# Fitting an antibody to the protease Prp

A methionine at the very start of the target chain lies in this antibody's binding site, on a stretch of strands that mixes nonpolar and charged side chains. The target is the ribosomal processing cysteine protease Prp from Oscillospiraceae, and the binder is an antibody Fv. All structures and binding effects here are computed, not measured, and may be mistaken.

Target sequence: MVVCDFLKDPKGELLGFLMEGHAGSGREDKGEEIVCAAVSSAAYLVVNTITDVLHAEAVVDTADGRCSLKLPSGRAYSSQPILEGFKLHMLGLEEQYPKRIKVRYQEV

Starting antibody: VH: QVQLQQSGAELVKPGASVKISCKASGYSDTISFDNWVKQRPGKGLEWIGQIRPQTGVTNYNGKFKGKATLTADKSSSTAYMQFSSLTSEDSAVYFCARFEPDPDEIWMYWGQGTTLTVSS VL: DIQMTQTTSSLSASLGDRVSISCRASQDIGRGVNWYQQKPDGTVKLLIHYASDLQSGVPSRFSGSGFGTDYSLTITNLEQEDIATYFCQQDLVVHSTFGAGTKLEIK

Here is the predicted structure of the unmutated complex.
Amino acid sequence: MVVCDFLKDPKGELLGFLMEGHAGSGREDKGEEIVCAAVSSAAYLVVNTITDVLHAEAVVDTADGRCSLKLPSGRAYSSQPILEGFKLHMLGLEEQYPKRIKVRYQEV
Amino acid sequence: QVQLQQSGAELVKPGASVKISCKASGYSDTISFDNWVKQRPGKGLEWIGQIRPQTGVTNYNGKFKGKATLTADKSSSTAYMQFSSLTSEDSAVYFCARFEPDPDEIWMYWGQGTTLTVSS
Amino acid sequence: DIQMTQTTSSLSASLGDRVSISCRASQDIGRGVNWYQQKPDGTVKLLIHYASDLQSGVPSRFSGSGFGTDYSLTITNLEQEDIATYFCQQDLVVHSTFGAGTKLEIK
């Protein structure tokens, strides 16, 4: 299962995400491979857009089974469309694979 | 199948501290959260906080921030909740609940509860 | 905080009846609702995850429904073992919250 926490400020602006869970070793479960690929591909698109297209100041941590992106409060306005899009993507995956994906929120 | 065993009932005086344990048996976790929940007699359930045992990362209900401290010992699969500066309002049953999914199902396992009585 | 409201604190019903227990969220939480059963001995178990997903080992006479702010747990063909208190919970936000519970009694 992948758990993805979206980070929000008190006004509800998205500041990033913390994502953890299975990303690689379960090659025998084809359903899990499809979900991991959909999540990983989307996460890379989001991170690359924020860092390399929008040039936003983000703290990014990527490792096997882990991906996070954090933006400073007050510096996330240009990243809202891509973060909202990623949120909708993850919510869609959760609805389709509720035993594989969990989306949560944290106020920071 | 995961089973959660909580430490026994506690009878303590106001101002004391107490530490409640919750030991998991069965599955080892790959991704898990240990939640703590308070239930006073005739009242609903109140979330205290959670801990990621793999990382030690915690999230607290603001009402319990500074009151409760969550820790975990990954090697023994045991989570702990320590309360400080106890008052009679802290008398309740306290549950641990572990979110631990497996490939086939979402699992939320509950401990049996620990009764805390704060009495002078 | 997201408040979860169960306006009915207790229900009384007969064996074989159909009952519905309501839960309302203070804001849109999509399908981020779980239902728990607490037996009189204090034991708690998850019945329904993600508004409508029935847990393994839970009888099919239990079902959940709802989206947005309004949710219900439905129990058909009530049995003696269904005497319990039922709680809704939102887990959309990491700071999760519970309803006050609805106590079900069999008359």
């Amino acid at each position: 299962m992948v758990v993805c926490d979206f980070l929000k400020d008190p006004k509800g602006e998205l500041l990033g995400f913390l994502m953890e869970g299975h990303a690689g070793s379960g090659r025998e479960d084809k359903g899990e491979e499809i979900v991991c690929a959909a999540v990983s591909s989307a996460a890379y698109l989001v991170v690359n857009t924020i860092t390399d297209v929008l040039h936003a100041e983000a703290v990014v941590d990527t490792a096997d089974g882990r991906c996070s992106l954090k933006l400073p409060s007050g510096r996330a306005y240009s990243s809202q469309p891509i973060l909202e899009g990623f949120k909708l993507h993850m919510l869609g995956l959760e609805e389709q694979y509720p035993k594989r994906i969990k989306v949560r929120y944290q106020e920071v | 199948q995961v089973q959660l065993q909580q430490s026994g009932a506690e009878l303590v005086k106001p101002g004391a501290s107490v530490k409640i344990s919750c030991k998991a048996s069965g599955y080892s976790d790959t991704i898990s959260f240990d939640n703590w929940v308070k239930q006073r007699p005739g009242k609903g359930l109140e979330w205290i906080g959670q801990i990621r045992p793999q990382t030690g990362v915690t999230n607290y209900n603001g009402k319990f921030k500074g009151k409760a401290t969550l820790t975990a010992d990954k090697s023994s699969s045991t989570a702990y909740m320590q309360f400080s500066s106890l008052t009679s309002e802290d008398s309740a049953v306290y549950f641990c609940a572990r979110f631990e999914p497996d490939p086939d199902e979402i699992w939320m396992y509950w401990g049996q509860g620990t009764t805390l009585t704060v009495s002078s | 905080d997201i408040q979860m409201t169960q306006t009915t604190s207790s229900l009384s019903a007969s064996l074989g009846d159909r009952v519905s227990i309501s839960c309302r969220a203070s804001q849109d939480i999509g399908r981020g609702v779980n239902w728990y059963q607490q037996k009189p001995d204090g034991t708690v178990k998850l019945l329904i995850h993600y508004a409508s997903d029935l847990q393994s080992g839970v009888p099919s006479r239990f079902s959940g429904s709802g989206f947005g702010t309004d949710y219900s747990l439905t129990i058909t063909n009530l049995e003696q073992e269904d005497i319990a208190t039922y709680f809704c919970q939102q887990d959309l936000v990491v700071h999760s919250t519970f309803g006050a519970g609805t106590k079900l009694e069999i008359k």

Numbering runs sequentially along each chain, not by an antibody scheme. Each trial modifies the current lead, initially the starting antibody, and replacements carry forward only where stated.

## Contacts along the target's strands

Heavy-chain I31, in CDR-H1, rests against target V3 and E20. Is I31→Q likely to gain or lose affinity?

Result: It is predicted to lose affinity. The variant has no reliable pose, so its contacts are unknown. A polar amide may cover target V3 less well than isoleucine does.

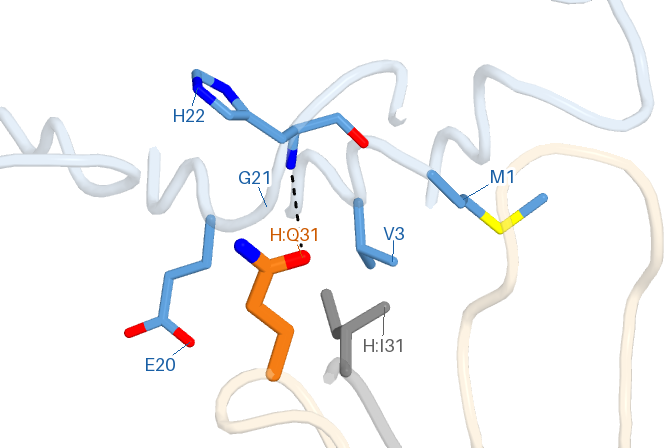
Heavy-chain I31→Q, with the old side chain in gray, the new one in orange, and target residues including V3 and E20 in blue. Each close-up shows one of several predicted models, with close polar atoms joined by dashes; the text goes by what most predictions agree on, which may be fewer bonds.

Light-chain D91, in CDR-L3, lies against target K102 and forms a salt bridge with it. Is it true or false that D91→H changes binding very little?

Result: False; predicted binding deteriorates. The new arrangement is uncertain, but histidine lacks a negative charge, so loss of the salt bridge is the likely cost.

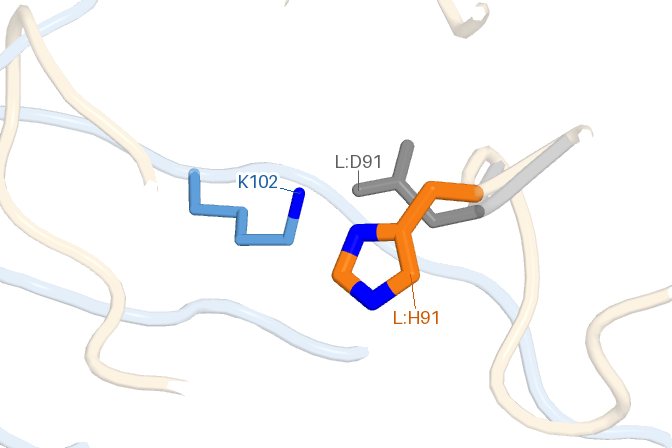
Light-chain D91→H beside target K102, with the variant laid onto the earlier design's pose.

Light-chain V94 touches target R104 and Q106, and its backbone hydrogen-bonds to that of target Y105. Does V94→P give better affinity than the current lead has?

Result: No, poorer affinity is predicted. No dependable pose emerges. Proline has no backbone NH and restricts loop shape, either of which could disturb the pairing with the target strand.

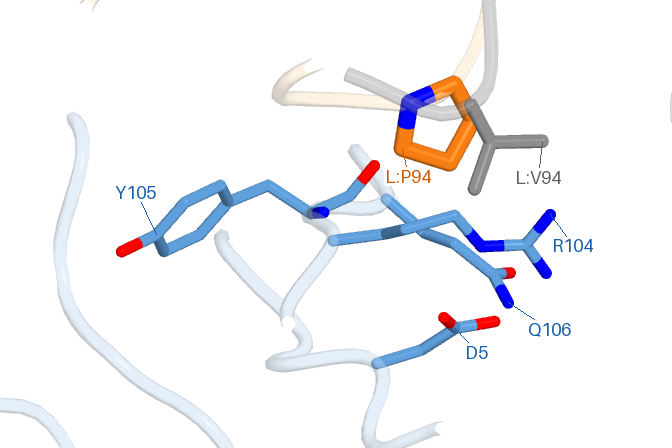
Light-chain V94→P near target R104, Y105 and Q106, with the variant laid onto the earlier design's pose.

Light-chain Y50, in CDR-L2, covers target E94, E95 and P98 and hydrogen-bonds to the E95 backbone. Is Y50→W, combined with light-chain V94→I beside target R104 and Q106, likely to gain or lose affinity?

Result: The pair is expected to lose affinity. The variant cannot be placed with confidence. Both side chains grow and might crowd the interface, but this trial cannot separate their effects.

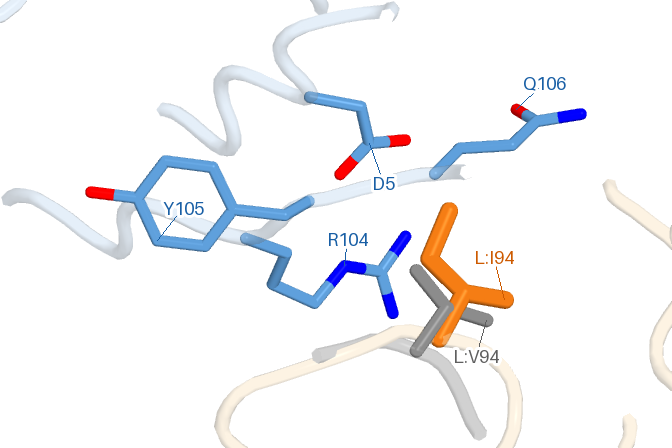
Light-chain V94→I with target D5, R104, Y105 and Q106.

Heavy-chain F33, in CDR-H1, sits against target V3 and R104. Is it true or false that F33→V leaves binding nearly unchanged?

Result: False; modelled binding weakens. The pose is unresolved, though valine is probably too short to span the surface that the ring covers.

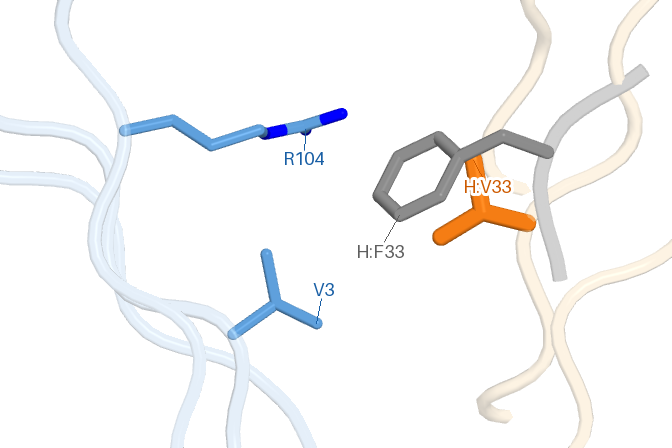
Heavy-chain F33→V beside target V3 and R104.

## CDR-H2 and CDR-L3 across the sheet

Heavy-chain T55, in CDR-H2, only grazes target E20. Does T55→F improve on the affinity of the current lead?

Result: Yes, better affinity is predicted, and the replacement is kept. The ring lies across target L18, M19, E20, R66 and S68, probably burying surface that threonine cannot reach. Heavy-chain F33 and Q54 also gain contact with target E20, while heavy-chain I31 leaves target V3 and heavy-chain D104 comes near the like charge of target E32.

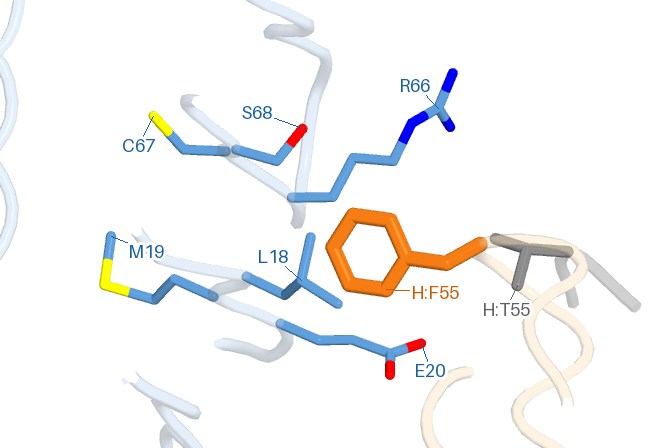
Heavy-chain T55→F with target L18, M19, E20, R66 and S68, the old binder laid onto the new pose.

Light-chain V94 still meets target R104 and Q106 and pairs with the Y105 backbone. Is V94→H likely to raise or lower affinity?

Result: Predicted affinity falls sharply. There is no trustworthy pose to inspect. A larger, polar ring may fit poorly where compact valine lets the two backbones meet.

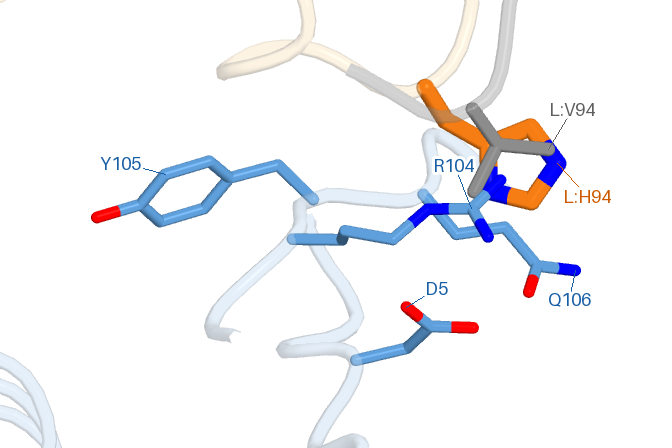
Light-chain V94→H near target R104, Y105 and Q106.

In the current lead, heavy-chain R52 forms a salt bridge with target D5 but also sits near the positive target R104. Is it true or false that R52→N makes little difference?

Result: False; computed binding worsens. Asparagine hydrogen-bonds to target E20, but the salt bridge is gone. Heavy-chain F33 and Q54 lose their packing against target E20, and heavy-chain F55 leaves target L18. These losses apparently outweigh any relief from charge repulsion.

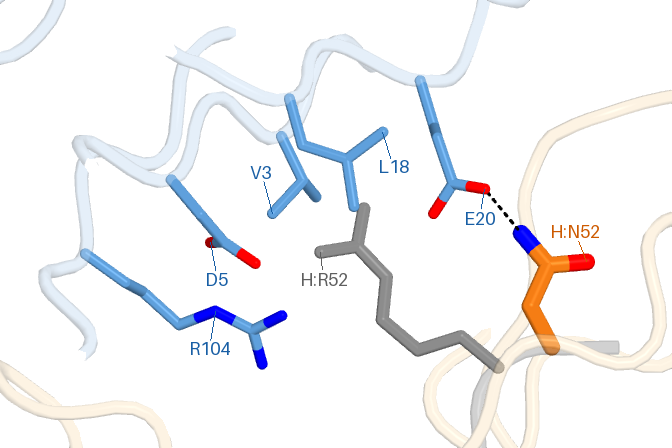
Heavy-chain R52→N among target D5, L18, E20 and R104.

## CDR-H3 and CDR-L1 around the target's N-terminus

Heavy-chain D104, in CDR-H3, lies near two other acids, target D29 and E32. Does D104→Y give better affinity?

Result: No, predicted affinity is about equal, and the current lead stays. Tyrosine removes the like-charge pairing but only brushes those two residues. The repulsion may be weak to begin with, perhaps because water screens it.

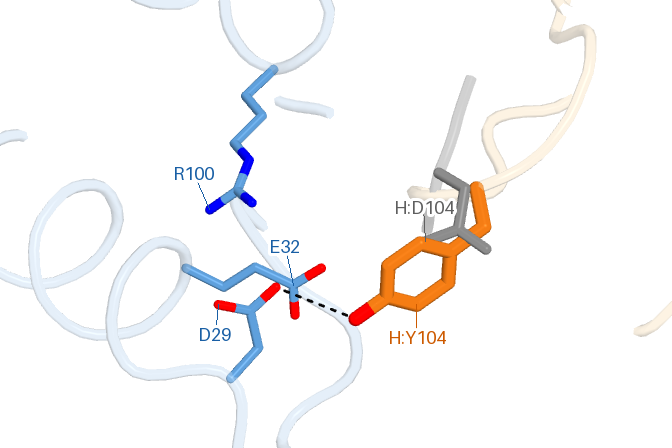
Heavy-chain D104→Y near target D29, E32 and R100.

Heavy-chain P101 touches target M1, and heavy-chain I106 touches target M1 and K99. Are P101→L and I106→Y together likely to gain or lose affinity?

Result: They are predicted to gain affinity, and both carry forward. Leucine reaches target M1, V3 and E20, while tyrosine keeps only M1. Among other shifts, heavy-chain Q54 hydrogen-bonds to the target D64 backbone, heavy-chain F99 meets target K102, and light-chain D53 forms a salt bridge with target K99. Broader nonpolar coverage may help, but neither replacement can be credited alone.

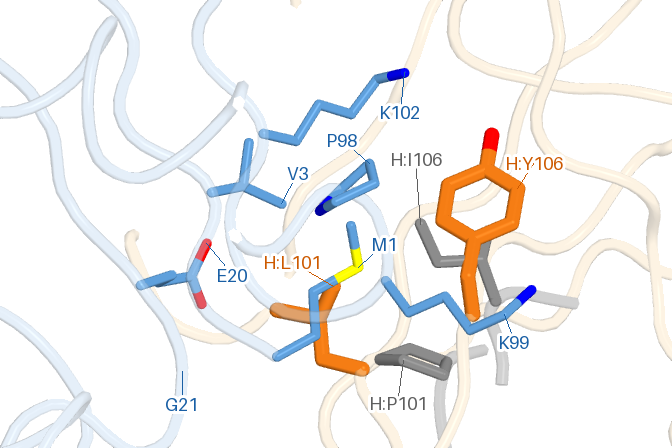
Heavy-chain P101→L and I106→Y with target residues including M1, V3, E20 and K99.

Light-chain G32, in CDR-L1, makes no lasting contact with the target. Is it true or false that G32→S hardly changes binding?

Result: False; predicted binding improves, and serine joins the current lead. It hydrogen-bonds to target K102, the lysine that pairs with light-chain D91. This extra polar partner probably explains the gain, even though heavy-chain F99 loses contact with target K102 and heavy-chain Q54 with target R66.

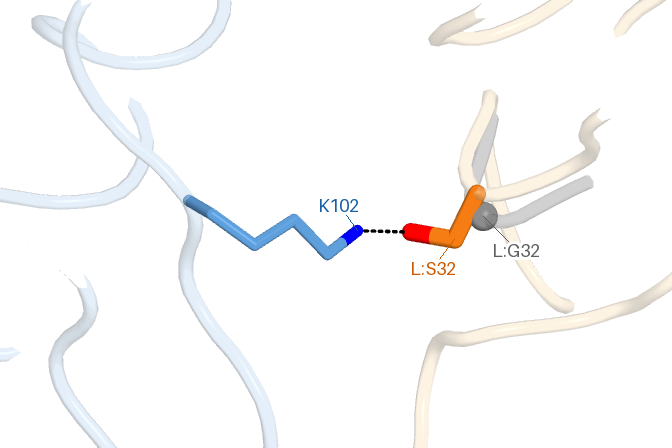
Light-chain G32→S beside target K102.

## The surfaces around target E20 and Y105

Heavy-chain R52 now forms salt bridges with both target D5 and E20, while light-chain V94 keeps its contacts from target R104 to Q106. Does heavy-chain R52→N together with light-chain V94→I give better affinity?

Result: No, much poorer affinity is predicted. Isoleucine retains valine's contacts and adds target D5. Asparagine offers a hydrogen bond to target E20 in place of the salt bridges, heavy-chain F55 slips off target L18 and M19, and heavy-chain F33 leaves target E20. The visible losses cluster on the heavy chain, but this trial alone cannot divide the blame.

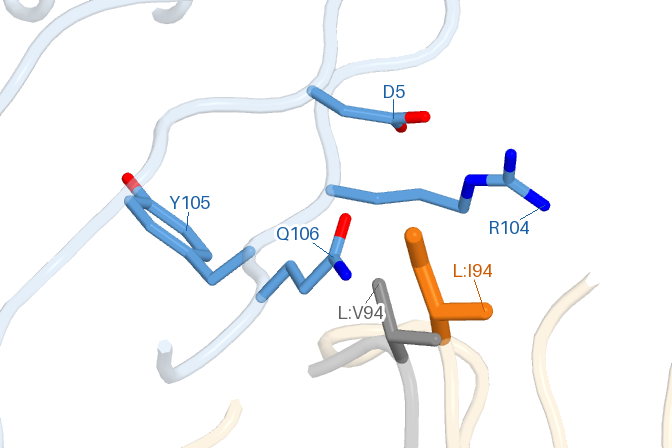
Light-chain V94→I among target D5, R104, Y105 and Q106.

Light-chain V93 leans on target Y105. Is V93→Q likely to gain or lose affinity?

Result: Likely neither; predicted affinity holds, and valine stays. Glutamine scarcely reaches target Y105, while light-chain V94 picks up contact with target D5. The packing at position 93 may matter little, or the new contact may offset its loss.

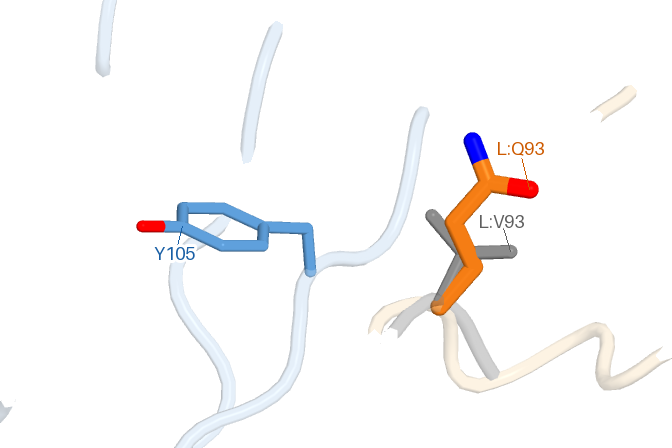
Light-chain V93→Q beside target Y105.

Heavy-chain I31 now rests on target G65, and heavy-chain R52 bridges target D5 and E20. Is it true or false that I31→T with R52→E has little effect?

Result: False; binding is expected to deteriorate. Threonine only skims target E20, and glutamate presses a negative charge against that same acid. Heavy-chain F55 loses target L18 and M19, and heavy-chain F33 loses target R104. Charge reversal is a plausible cause, although it is not tested separately.

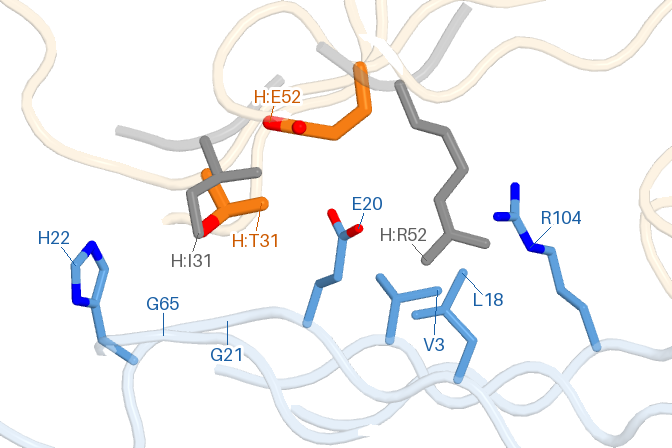
Heavy-chain R52→E and I31→T with target residues including L18, E20, G65 and R104.

Does heavy-chain R52→N alone, at the position that bridges target D5 and E20, give better affinity than the current lead has?

Result: No, modelled affinity is poorer. Asparagine again hydrogen-bonds to target E20, while heavy-chain F55 loses target L18 and M19 and heavy-chain F33 loses target R104. Arginine seems both to pair with the acids and to keep nearby rings seated. The drop is smaller than with light-chain V94→I included, suggesting that isoleucine adds a cost its contacts do not explain.

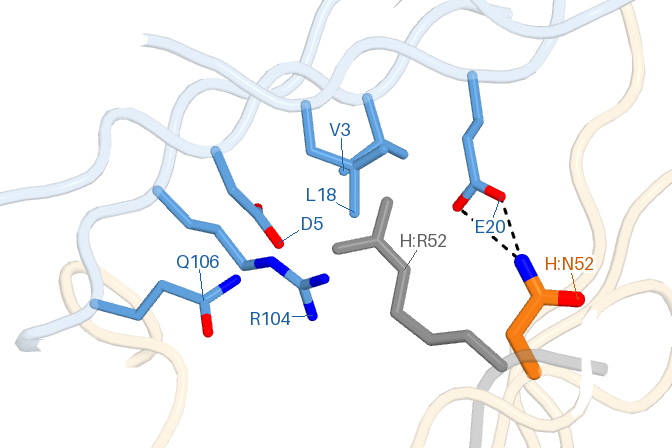
Heavy-chain R52→N near target D5, L18, E20 and R104.

Light-chain L92 lies against target Y105, and their backbones share a hydrogen bond. Is L92→H likely to gain or lose affinity?

Result: It is predicted to gain affinity, and histidine is kept. Both interactions with target Y105 persist. Heavy-chain Q54 gains a backbone hydrogen bond to target E20 and contact with target R66, while heavy-chain F33 leaves target R104 and light-chain D53 loses its salt bridge to target K99. Histidine may suit the tyrosine ring, but the contacts do not clearly explain the gain.

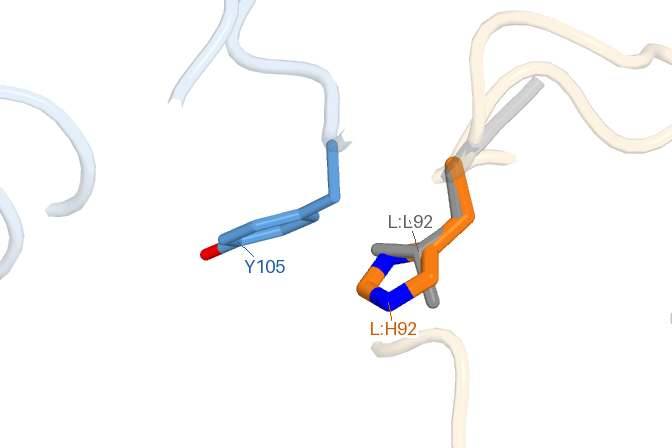
Light-chain L92→H beside target Y105.

## The whole interface

The best design carries heavy-chain T55→F, P101→L and I106→Y with light-chain G32→S and L92→H. It is predicted to bind far better than the starting antibody, and its interface is modelled with confidence.

Final antibody: VH: QVQLQQSGAELVKPGASVKISCKASGYSDTISFDNWVKQRPGKGLEWIGQIRPQFGVTNYNGKFKGKATLTADKSSSTAYMQFSSLTSEDSAVYFCARFELDPDEYWMYWGQGTTLTVSS VL: DIQMTQTTSSLSASLGDRVSISCRASQDIGRSVNWYQQKPDGTVKLLIHYASDLQSGVPSRFSGSGFGTDYSLTITNLEQEDIATYFCQQDHVVHSTFGAGTKLEIK

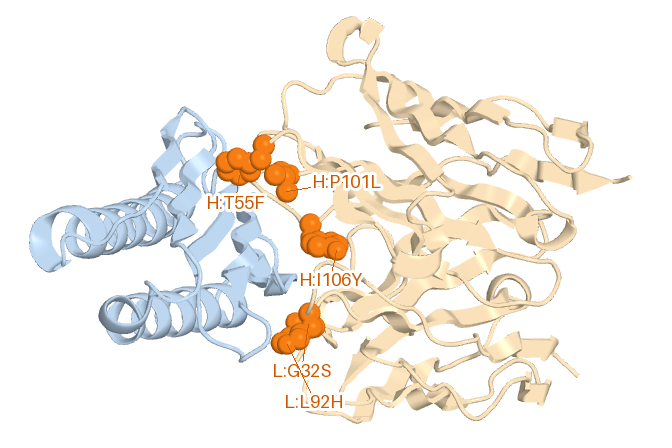
The final complex, with the target in pale blue, the antibody in pale orange and side chains that differ from the start as orange spheres.

What does this target want from a binder? On the heavy chain, the predictions favor arginine at 52 facing target D5 and E20, flanked by aromatic rings: F55 over target L18, E20, R66 and S68, and F33 over target V3 and E20. Near target M1 they favor heavy-chain L101 and Y106 as a pair, although leucine is not among the final model's contacts.

On the light chain, they favor an acid at 91 and a small hydrogen-bonding side chain at 32, both serving target K102. Histidine at 92 and compact valine at 94 suit the backbone pairing with target Y105. Light-chain 93 and heavy-chain 104 each tolerate the one alternative tried.

The predictions argue against removing the charge at heavy-chain 52 or light-chain 91, shrinking heavy-chain F33, and placing glutamine at heavy-chain 31. At light-chain 94 they disfavor proline, histidine and probably even isoleucine.